Interviewer: The target is an excisionase family DNA binding protein from Actinomycetes: MTESEKRNTISVTRNTTLPPWLSPRELADHLGLPIQTVYRWNTTGDGPAMAKIGRHVRYRREDVDAWLTARVRSAAA

The starting nanobody, numbered sequentially along its chain, is: QVQLQESGGGLVQAGSSLRLACAATGSISNILLMGWYRQAPGKQRGMVAIILQGFMEAYADSVKGRFTISRDNAKNTVYLQMNSLKPEDTATYYCHAASVGPFGRGGGAIHYWGQGTQVTVSS

Co-folded model of the target and the binder:
Amino acid sequence: MTESEKRNTISVTRNTTLPPWLSPRELADHLGLPIQTVYRWNTTGDGPAMAKIGRHVRYRREDVDAWLTARVRSAAA
Amino acid sequence: QVQLQESGGGLVQAGSSLRLACAATGSISNILLMGWYRQAPGKQRGMVAIILQGFMEAYADSVKGRFTISRDNAKNTVYLQMNSLKPEDTATYYCHAASVGPFGRGGGAIHYWGQGTQVTVSS
Repeated sequence: MTESEKRNTISVTRNTTLPPWLSPRELADHLGLPIQTVYRWNTTGDGPAMAKIGRHVRYRREDVDAWLTARVRSAAA
Repeated sequence: QVQLQESGGGLVQAGSSLRLACAATGSISNILLMGWYRQAPGKQRGMVAIILQGFMEAYADSVKGRFTISRDNAKNTVYLQMNSLKPEDTATYYCHAASVGPFGRGGGAIHYWGQGTQVTVSS
């Protein structure tokens, strides 16, 4: 498709596989962010989708990957 | 506030290599990703490469396989290794950072830009 060809086509590569489930601490460590930033997301809803398993918040790898990919693609646009 | 300082630009012949560096200073704890953009005269600024903590990378298709982005977390510095340079790579290259700030607007990122470094590739 020439005229509607993808503007600024990009390739996204993952060099590391996340664990299937992440605690808030694990997420903060992997993202290189302060833990307080991840805890704030529990209130603001600004982070990856979260799951409550009992009293604990956990993040599924698929939801973290989707969230990160969206951030990278938004930055690329 | 985050300050970004680019270095490593210059004038080279086609087929040569250059390595750009971008050092981040200031309130850097909430930087989620960093990257390189370029703008040639008469063109819009476009993404070249993005890195998120060294495990997720994105490249414009025009530079994939020739350019490599990397990050030194101890120095808060991002590098762009540019190999097999072509005249069409001539542009001002800008460093970019996006943060997830405690005062971010409804999940929005705060974007920071460097002043740019010139890369000129002669045929």

Designer: All structures and outcomes here are computed rather than measured, with each effect coming from a comparison of predicted interfaces.

Interviewer: The first round swaps the binder's Ile50 to Val. What happens?

Designer: Ile50, in CDR2, rests against the target's helical Ala75 and Ala76. The swap is predicted to impair binding. Valine meets the target's Val72 instead, so it probably lacks the reach to cover those small alanines.

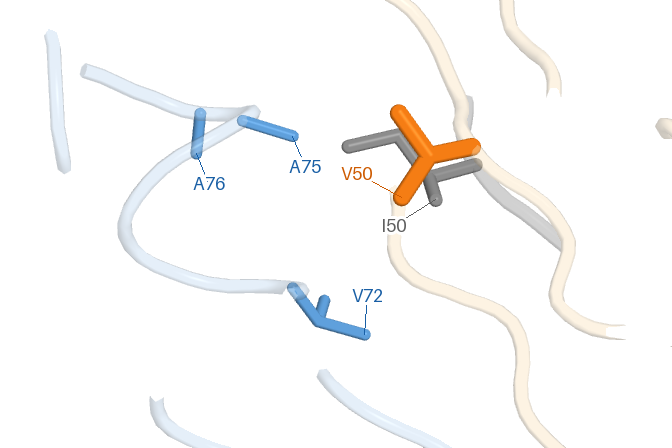
Ile50 to Val near the target's Val72, Ala75 and Ala76, with the old side chain gray, the new one orange and target residues blue. Dashes in these pictures mark polar contacts in a single prediction; some don't hold up in repeat predictions, and the text doesn't count them.

Interviewer: What about Glu57 to Thr with Ala98 to Leu?

Designer: Glu57, in CDR2, pairs its backbone with the target's Thr13 and hydrogen-bonds to Asn15. Ala98, in CDR3, has no lasting contact. Predicted binding is stronger, and this becomes the running best. Thr57 keeps the pairing without the Asn15 bond, while Leu98 stays clear of the target. Threonine may suit the strand-like backbone, but neither swap can be credited alone.

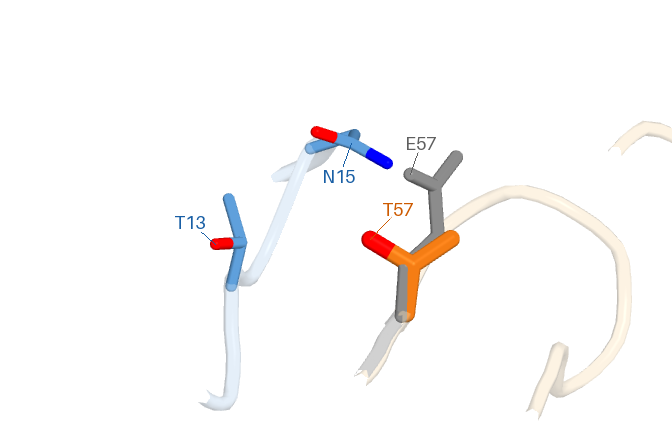
Glu57 to Thr beside the target's Thr13 and Asn15.

Interviewer: With both carried forward, how does Ala58 to Met fare?

Designer: Ala58 lies in CDR2 against the target's strand residue Val12. The variant is much less likely to bind, by the model. Methionine also reaches the target's Ile10 and Val72, but the binder's Leu33 and Tyr37 lose their hold on the helix carrying Val72 and Ala75. The extra bulk seems to wedge the surfaces apart.

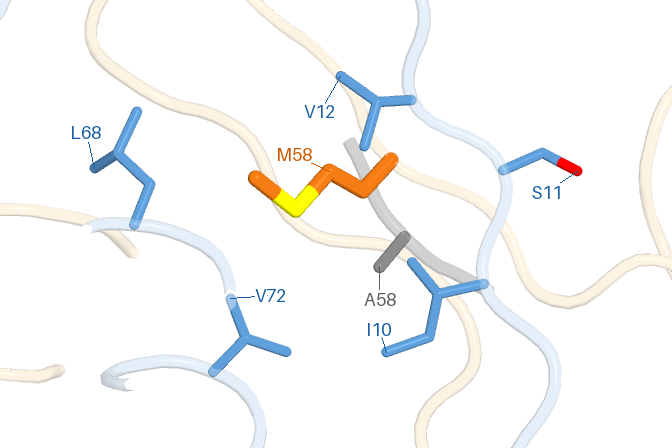
Ala58 to Met among the target's Ile10, Val12 and Val72.

Interviewer: And Leu32 to Lys with Phe55 to His?

Designer: Leu32, in CDR1, nestles against the target's Leu31, Trp67 and Arg71. Phe55, in CDR2, touches the target's Thr16 and Leu68 and pairs its backbone with Asn15. Predicted binding is far weaker, and the model cannot place the binder reliably. Both swaps put polar groups against largely greasy surfaces, so either could be responsible.

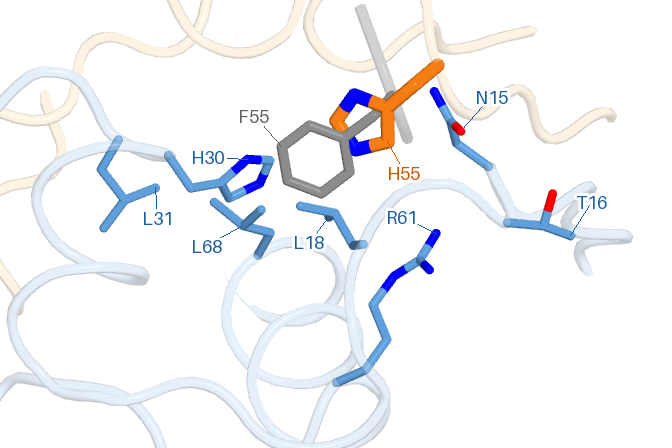
Phe55 to His, with the target's Asn15, Thr16 and Leu68.

Interviewer: What does Tyr59 to Phe do?

Designer: Tyr59, in CDR2, forms a backbone hydrogen bond with the target's Ser11. Predicted binding is essentially unchanged, so the running best keeps tyrosine. Phenylalanine makes the same bond, suggesting that the hydroxyl contributes little.

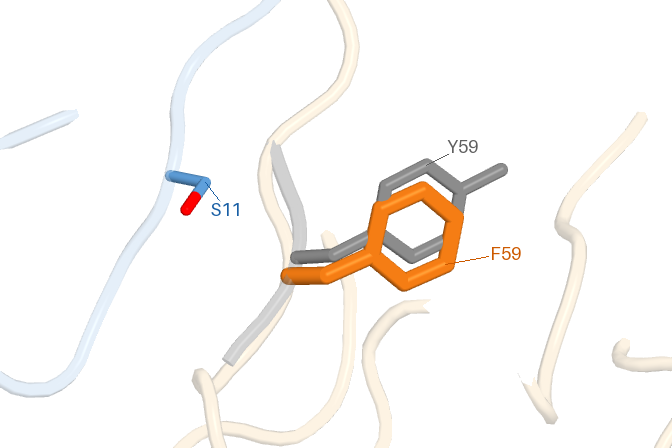
Tyr59 to Phe beside the target's Ser11.

Interviewer: Take Gln53 to Gly together with Met56 to Asn.

Designer: Both are in CDR2. Gln53 leans on the target's Leu31, while Met56 lies among its Val12, Arg14, Leu68 and Val72. The pair is predicted to impair binding severely. Gly53 only grazes the target. Asn56 touches the target's Thr13 and Arg14 and bonds to the Asn15 backbone, but leaves the hydrophobic residues. That lost packing is a plausible cause, though this round cannot separate the swaps.

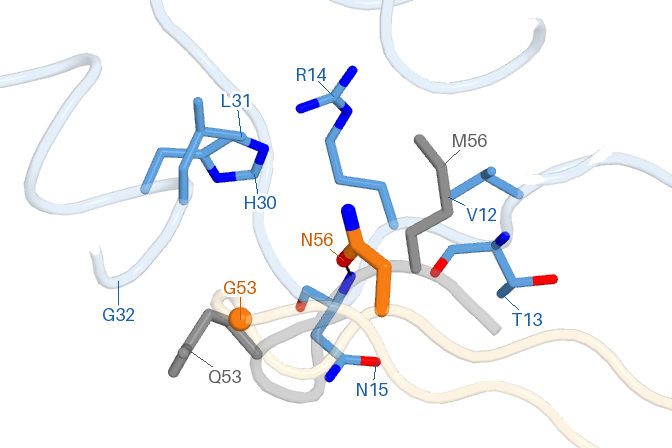
Met56 to Asn and Gln53 to Gly, with the target's Val12, Arg14, Asn15 and Leu31.

Interviewer: How about Val100 to Asp?

Designer: Val100, in CDR3, sits against the target's Leu33 and Trp41. By the model, the variant is less likely to bind. Aspartate gains a salt bridge with the target's Arg40, a hydrogen bond to Trp41 and contact with Thr37, but leaves Leu33. Those polar bonds probably fail to repay the lost hydrophobic contact and the cost of stripping water from a charge.

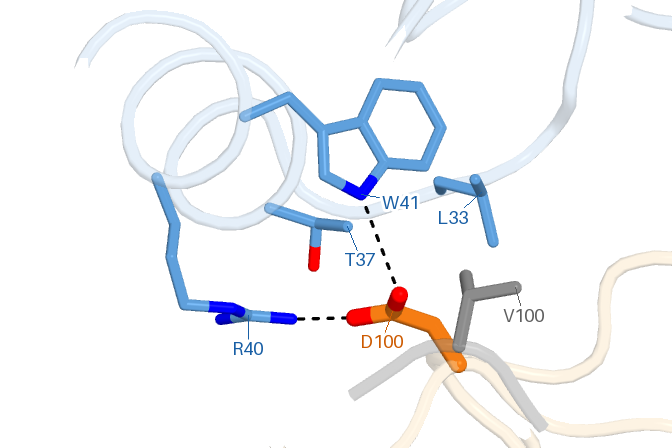
Val100 to Asp among the target's Leu33, Thr37, Arg40 and Trp41.

Interviewer: What comes of Met56 to Ser with Ala58 to Met?

Designer: Both original residues touch the target's Val12, and Met56 also reaches its Arg14, Leu68 and Val72. Predicted binding is much weaker. Ser56 merely brushes the target's Asn15 and His30, while Met58 meets Val12 and Leu68. A methionine at 58 apparently cannot stand in for the one at 56, and it is already unfavorable alone.

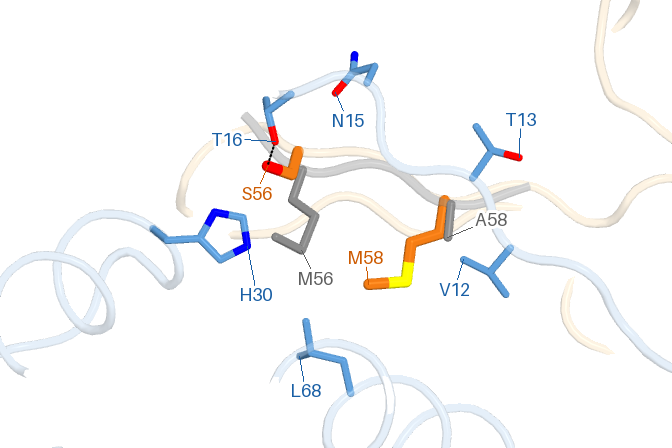
Met56 to Ser and Ala58 to Met near the target's Val12, Asn15, His30 and Leu68, with the old binder laid onto the new pose.

Interviewer: And Ile31 to Thr with Leu32 to Lys?

Designer: In CDR1, Ile31 makes only glancing contact with the target's Leu33, while Leu32 meets its Leu31, Trp67 and Arg71. This variant is far less likely to bind, by the model, and has no dependable placement. Lys32 is common to both rounds that end this way. A positive charge beside hydrophobic residues and an arginine is a reasonable suspect, but it never appears alone.

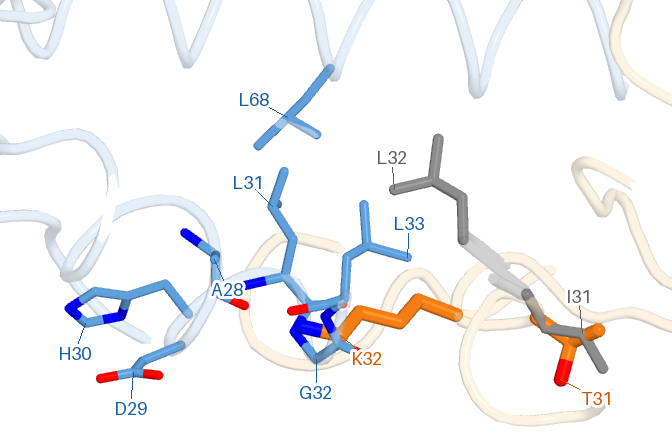
Leu32 to Lys and Ile31 to Thr, laid onto the earlier design's pose near the target's Leu31, Leu33 and Leu68.

Interviewer: What happens with Gln53 to Ser?

Designer: Gln53 rests on the target's Leu31. The swap leaves predicted binding about level and is not kept. Serine still touches Leu31 and bonds to the backbone of the target's His30, so a short polar side chain seems sufficient.

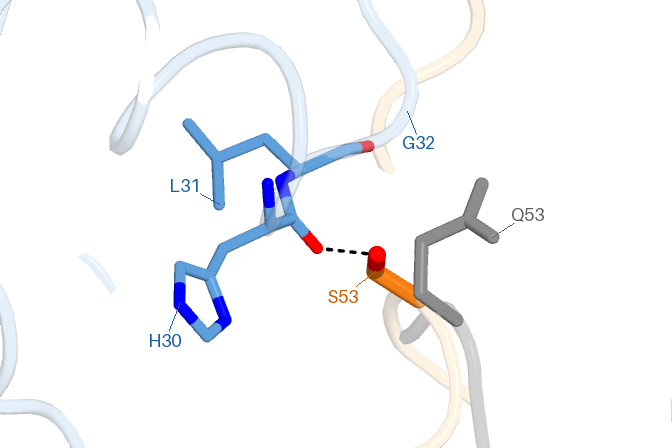
Gln53 to Ser beside the target's His30, Leu31 and Gly32.

Interviewer: How does Leu32 to Trp with Pro102 to Glu turn out?

Designer: Leu32 occupies the target's Leu31, Trp67 and Arg71 patch, and Pro102, in CDR3, lies against its Arg40. Together the swaps are predicted to impair binding greatly. Trp32 trades the target's Leu31 for Leu33, and Glu102 finds no stable partner, despite its charge being opposite to Arg40's. The binder's own Leu33 comes away from the target's Val72 and Ala75. Tryptophan may be too bulky, though losing the proline could also matter.

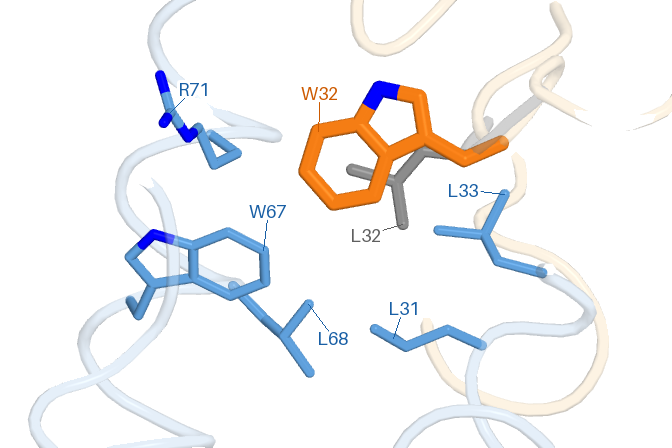
Leu32 to Trp among the target's Leu31, Leu33, Trp67 and Arg71.

Interviewer: What about Gln53 to Ser with Phe55 to Gly?

Designer: Gln53 touches the target's Leu31, while Phe55 covers its Thr16 and Leu68 and bonds to the Asn15 backbone. Predicted binding is weaker. The binder shifts, Ser53 moves to the target's Gly32, and Gly55 holds no consistent contact. Since Ser53 alone is neutral, the likelier cause is glycine, which removes a hydrophobic anchor and may loosen the loop.

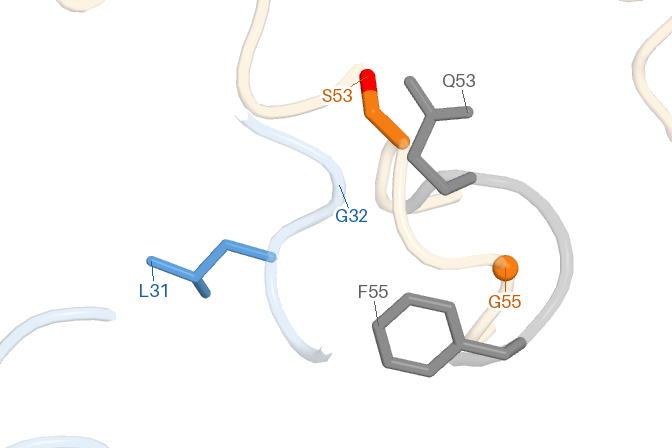
Phe55 to Gly and Gln53 to Ser near the target's Leu31 and Gly32, with the old binder laid onto the new pose.

Interviewer: And Phe55 to Ile?

Designer: Phe55 again starts against the target's Thr16 and Leu68, paired with Asn15. This swap is predicted to improve binding and joins the running best. Isoleucine keeps the pairing and the Leu68 contact, and touches the target's His30 in place of Thr16. Nearby, the binder's Gly54 and Thr57 gain hydrogen bonds to Thr16 and Asn15 respectively. A more compact hydrophobic side chain may let the loop settle closer while preserving the anchor.

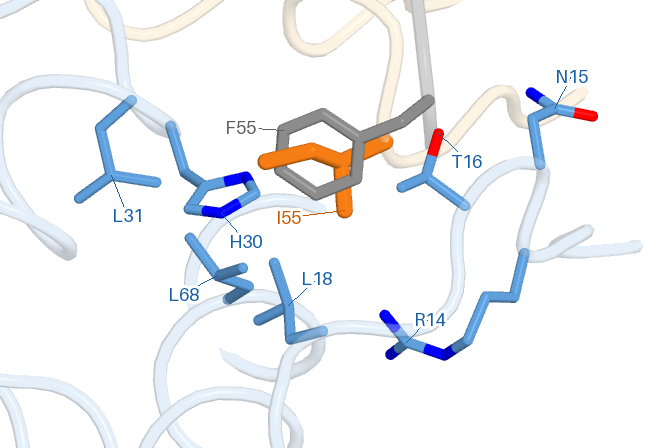
Phe55 to Ile among the target's Asn15, Thr16, His30 and Leu68.

Interviewer: With Ile55 in place, what does Gln53 to Ser do?

Designer: Gln53 now both touches the target's Leu31 and bonds to its backbone. The variant is about as likely to bind, by the model, so glutamine stays. Serine keeps the Leu31 contact and bonds to the target's His30 backbone instead, apparently an even exchange.

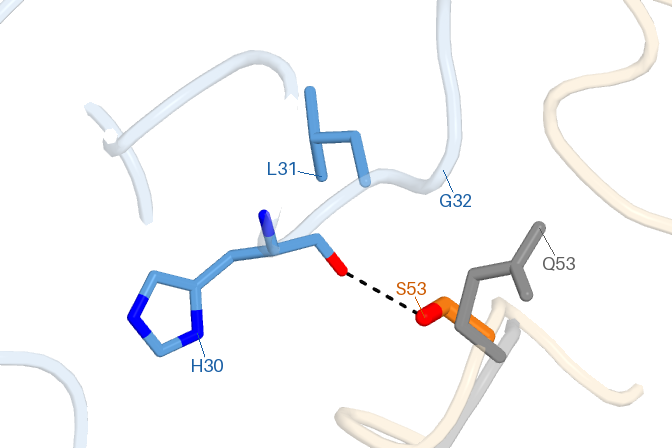
Gln53 to Ser with the target's His30, Leu31 and Gly32.

Interviewer: What about Met56 to Ser by itself?

Designer: In the running best, Met56 lies against the target's helical Leu68 and Thr69. Predicted binding becomes far weaker. Serine hydrogen-bonds to the target's Arg14 but no longer meets the helix. This isolates position 56, and together with the asparagine variant it suggests that a polar bond cannot replace methionine's long hydrophobic reach.

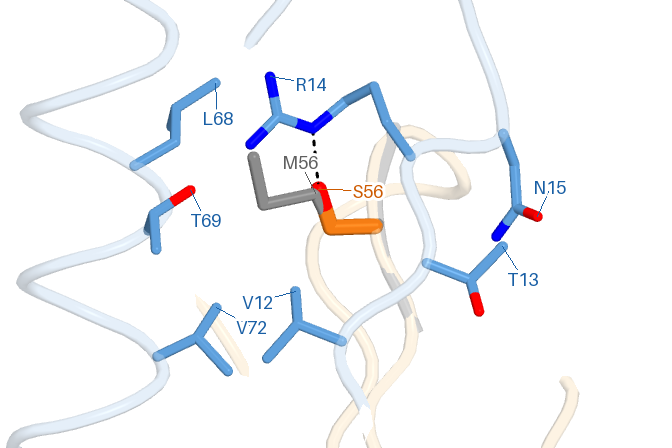
Met56 to Ser near the target's Arg14, Leu68 and Thr69.

Interviewer: How do Ser29 to Glu and Met34 to Thr fare together?

Designer: Both are in CDR1, where Ser29 touches the target's Pro34 and Met34 has no regular partner. There is no appreciable change in predicted binding, and neither is kept. Glu29 still meets Pro34 and Thr34 stays off the target, which fits peripheral roles for both.

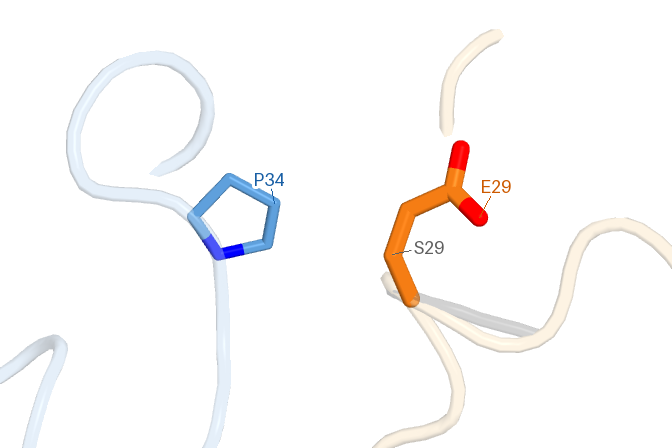
Ser29 to Glu beside the target's Pro34.

Interviewer: And Gly54 to Tyr with Thr57 to Val?

Designer: In CDR2, Gly54 bonds through its backbone to the target's Thr16. Thr57 pairs with the target's Thr13 and hydrogen-bonds to Asn15. The swaps are predicted to leave binding much as it is, so the running best stands. Both backbone links survive, the Asn15 bond goes, and the binder's Ile55 gains a backbone bond with Thr16. The main chain seems to do most of the work here.

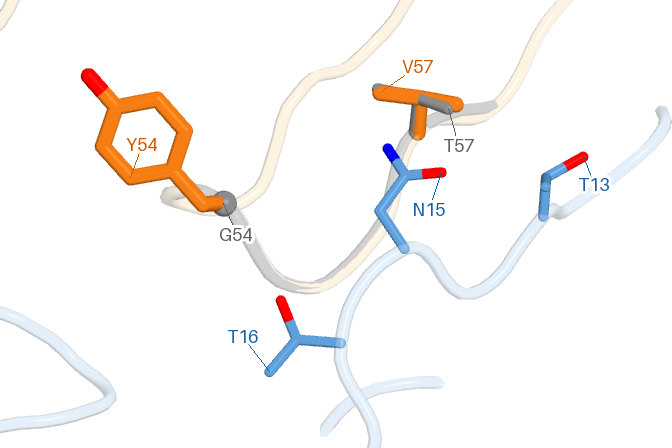
Thr57 to Val and Gly54 to Tyr along the target's Thr13, Asn15 and Thr16.

Interviewer: What does Phe103 to Thr do?

Designer: Phe103, in CDR3, only skims the target's Arg40. Predicted binding holds about steady, and the swap is not carried forward. Threonine makes no persistent contact, so the ring probably adds little.

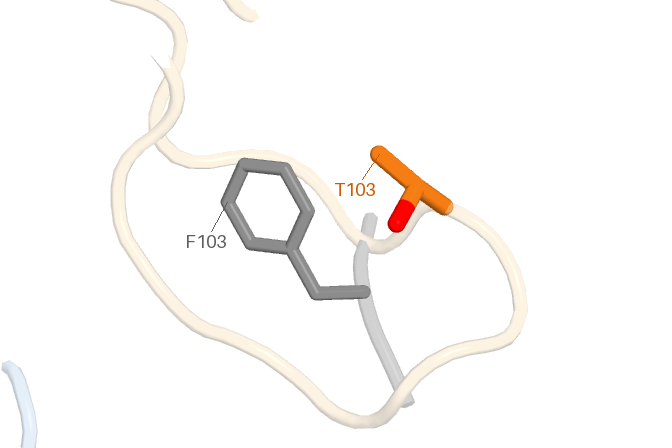
Phe103 to Thr, with no target residue close enough to be drawn.

Interviewer: Which design comes out best overall?

Designer: The one carrying Phe55 to Ile, Glu57 to Thr and Ala98 to Leu. Its predicted binding is far stronger than the starting nanobody's, and the model is confident of its interface. Its sequence is: QVQLQESGGGLVQAGSSLRLACAATGSISNILLMGWYRQAPGKQRGMVAIILQGIMTAYADSVKGRFTISRDNAKNTVYLQMNSLKPEDTATYYCHALSVGPFGRGGGAIHYWGQGTQVTVSS

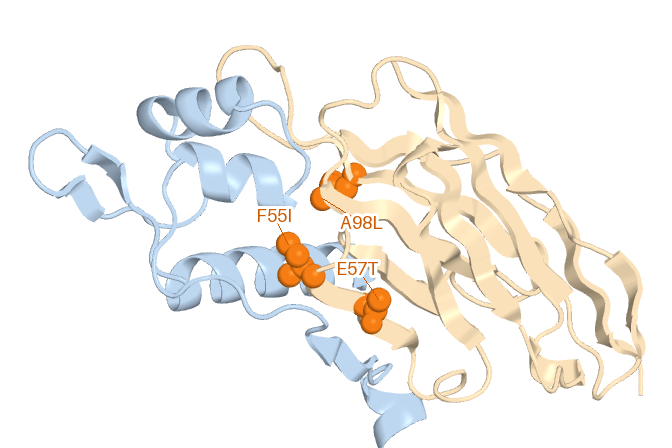
The whole final complex, with the target pale blue, the binder pale orange and side chains that differ from the start as orange spheres.

Interviewer: So what does this target want from a binder?

Designer: The predictions favor backbone pairing combined with well-fitted hydrophobic side chains. The binder's residues 55, 57, 59 and 61 pair along the target's Asn15, Thr13, Ser11 and Thr9. Side chains have some latitude there, with threonine or valine at 57 and tyrosine or phenylalanine at 59.

Against the target's helix from Trp67 to Ala76, the model prefers isoleucine over valine at binder position 50, isoleucine over phenylalanine at 55, and the long methionine at 56. Leucine looks safest at 32, although its replacements only appear alongside other swaps. Binder position 58 favors a small residue against the target's Val12, and position 100 a hydrophobic one against its Leu33 and Trp41. Position 53 accepts glutamine or serine, and 29, 34, 54 and 103 appear tolerant.

The predictions argue against bulk at 58, against shortening the hydrophobic side chains at 50 and 56 or removing the one at 55, and against trading a hydrophobic contact for a charge or hydrogen bond, even when that new bond forms.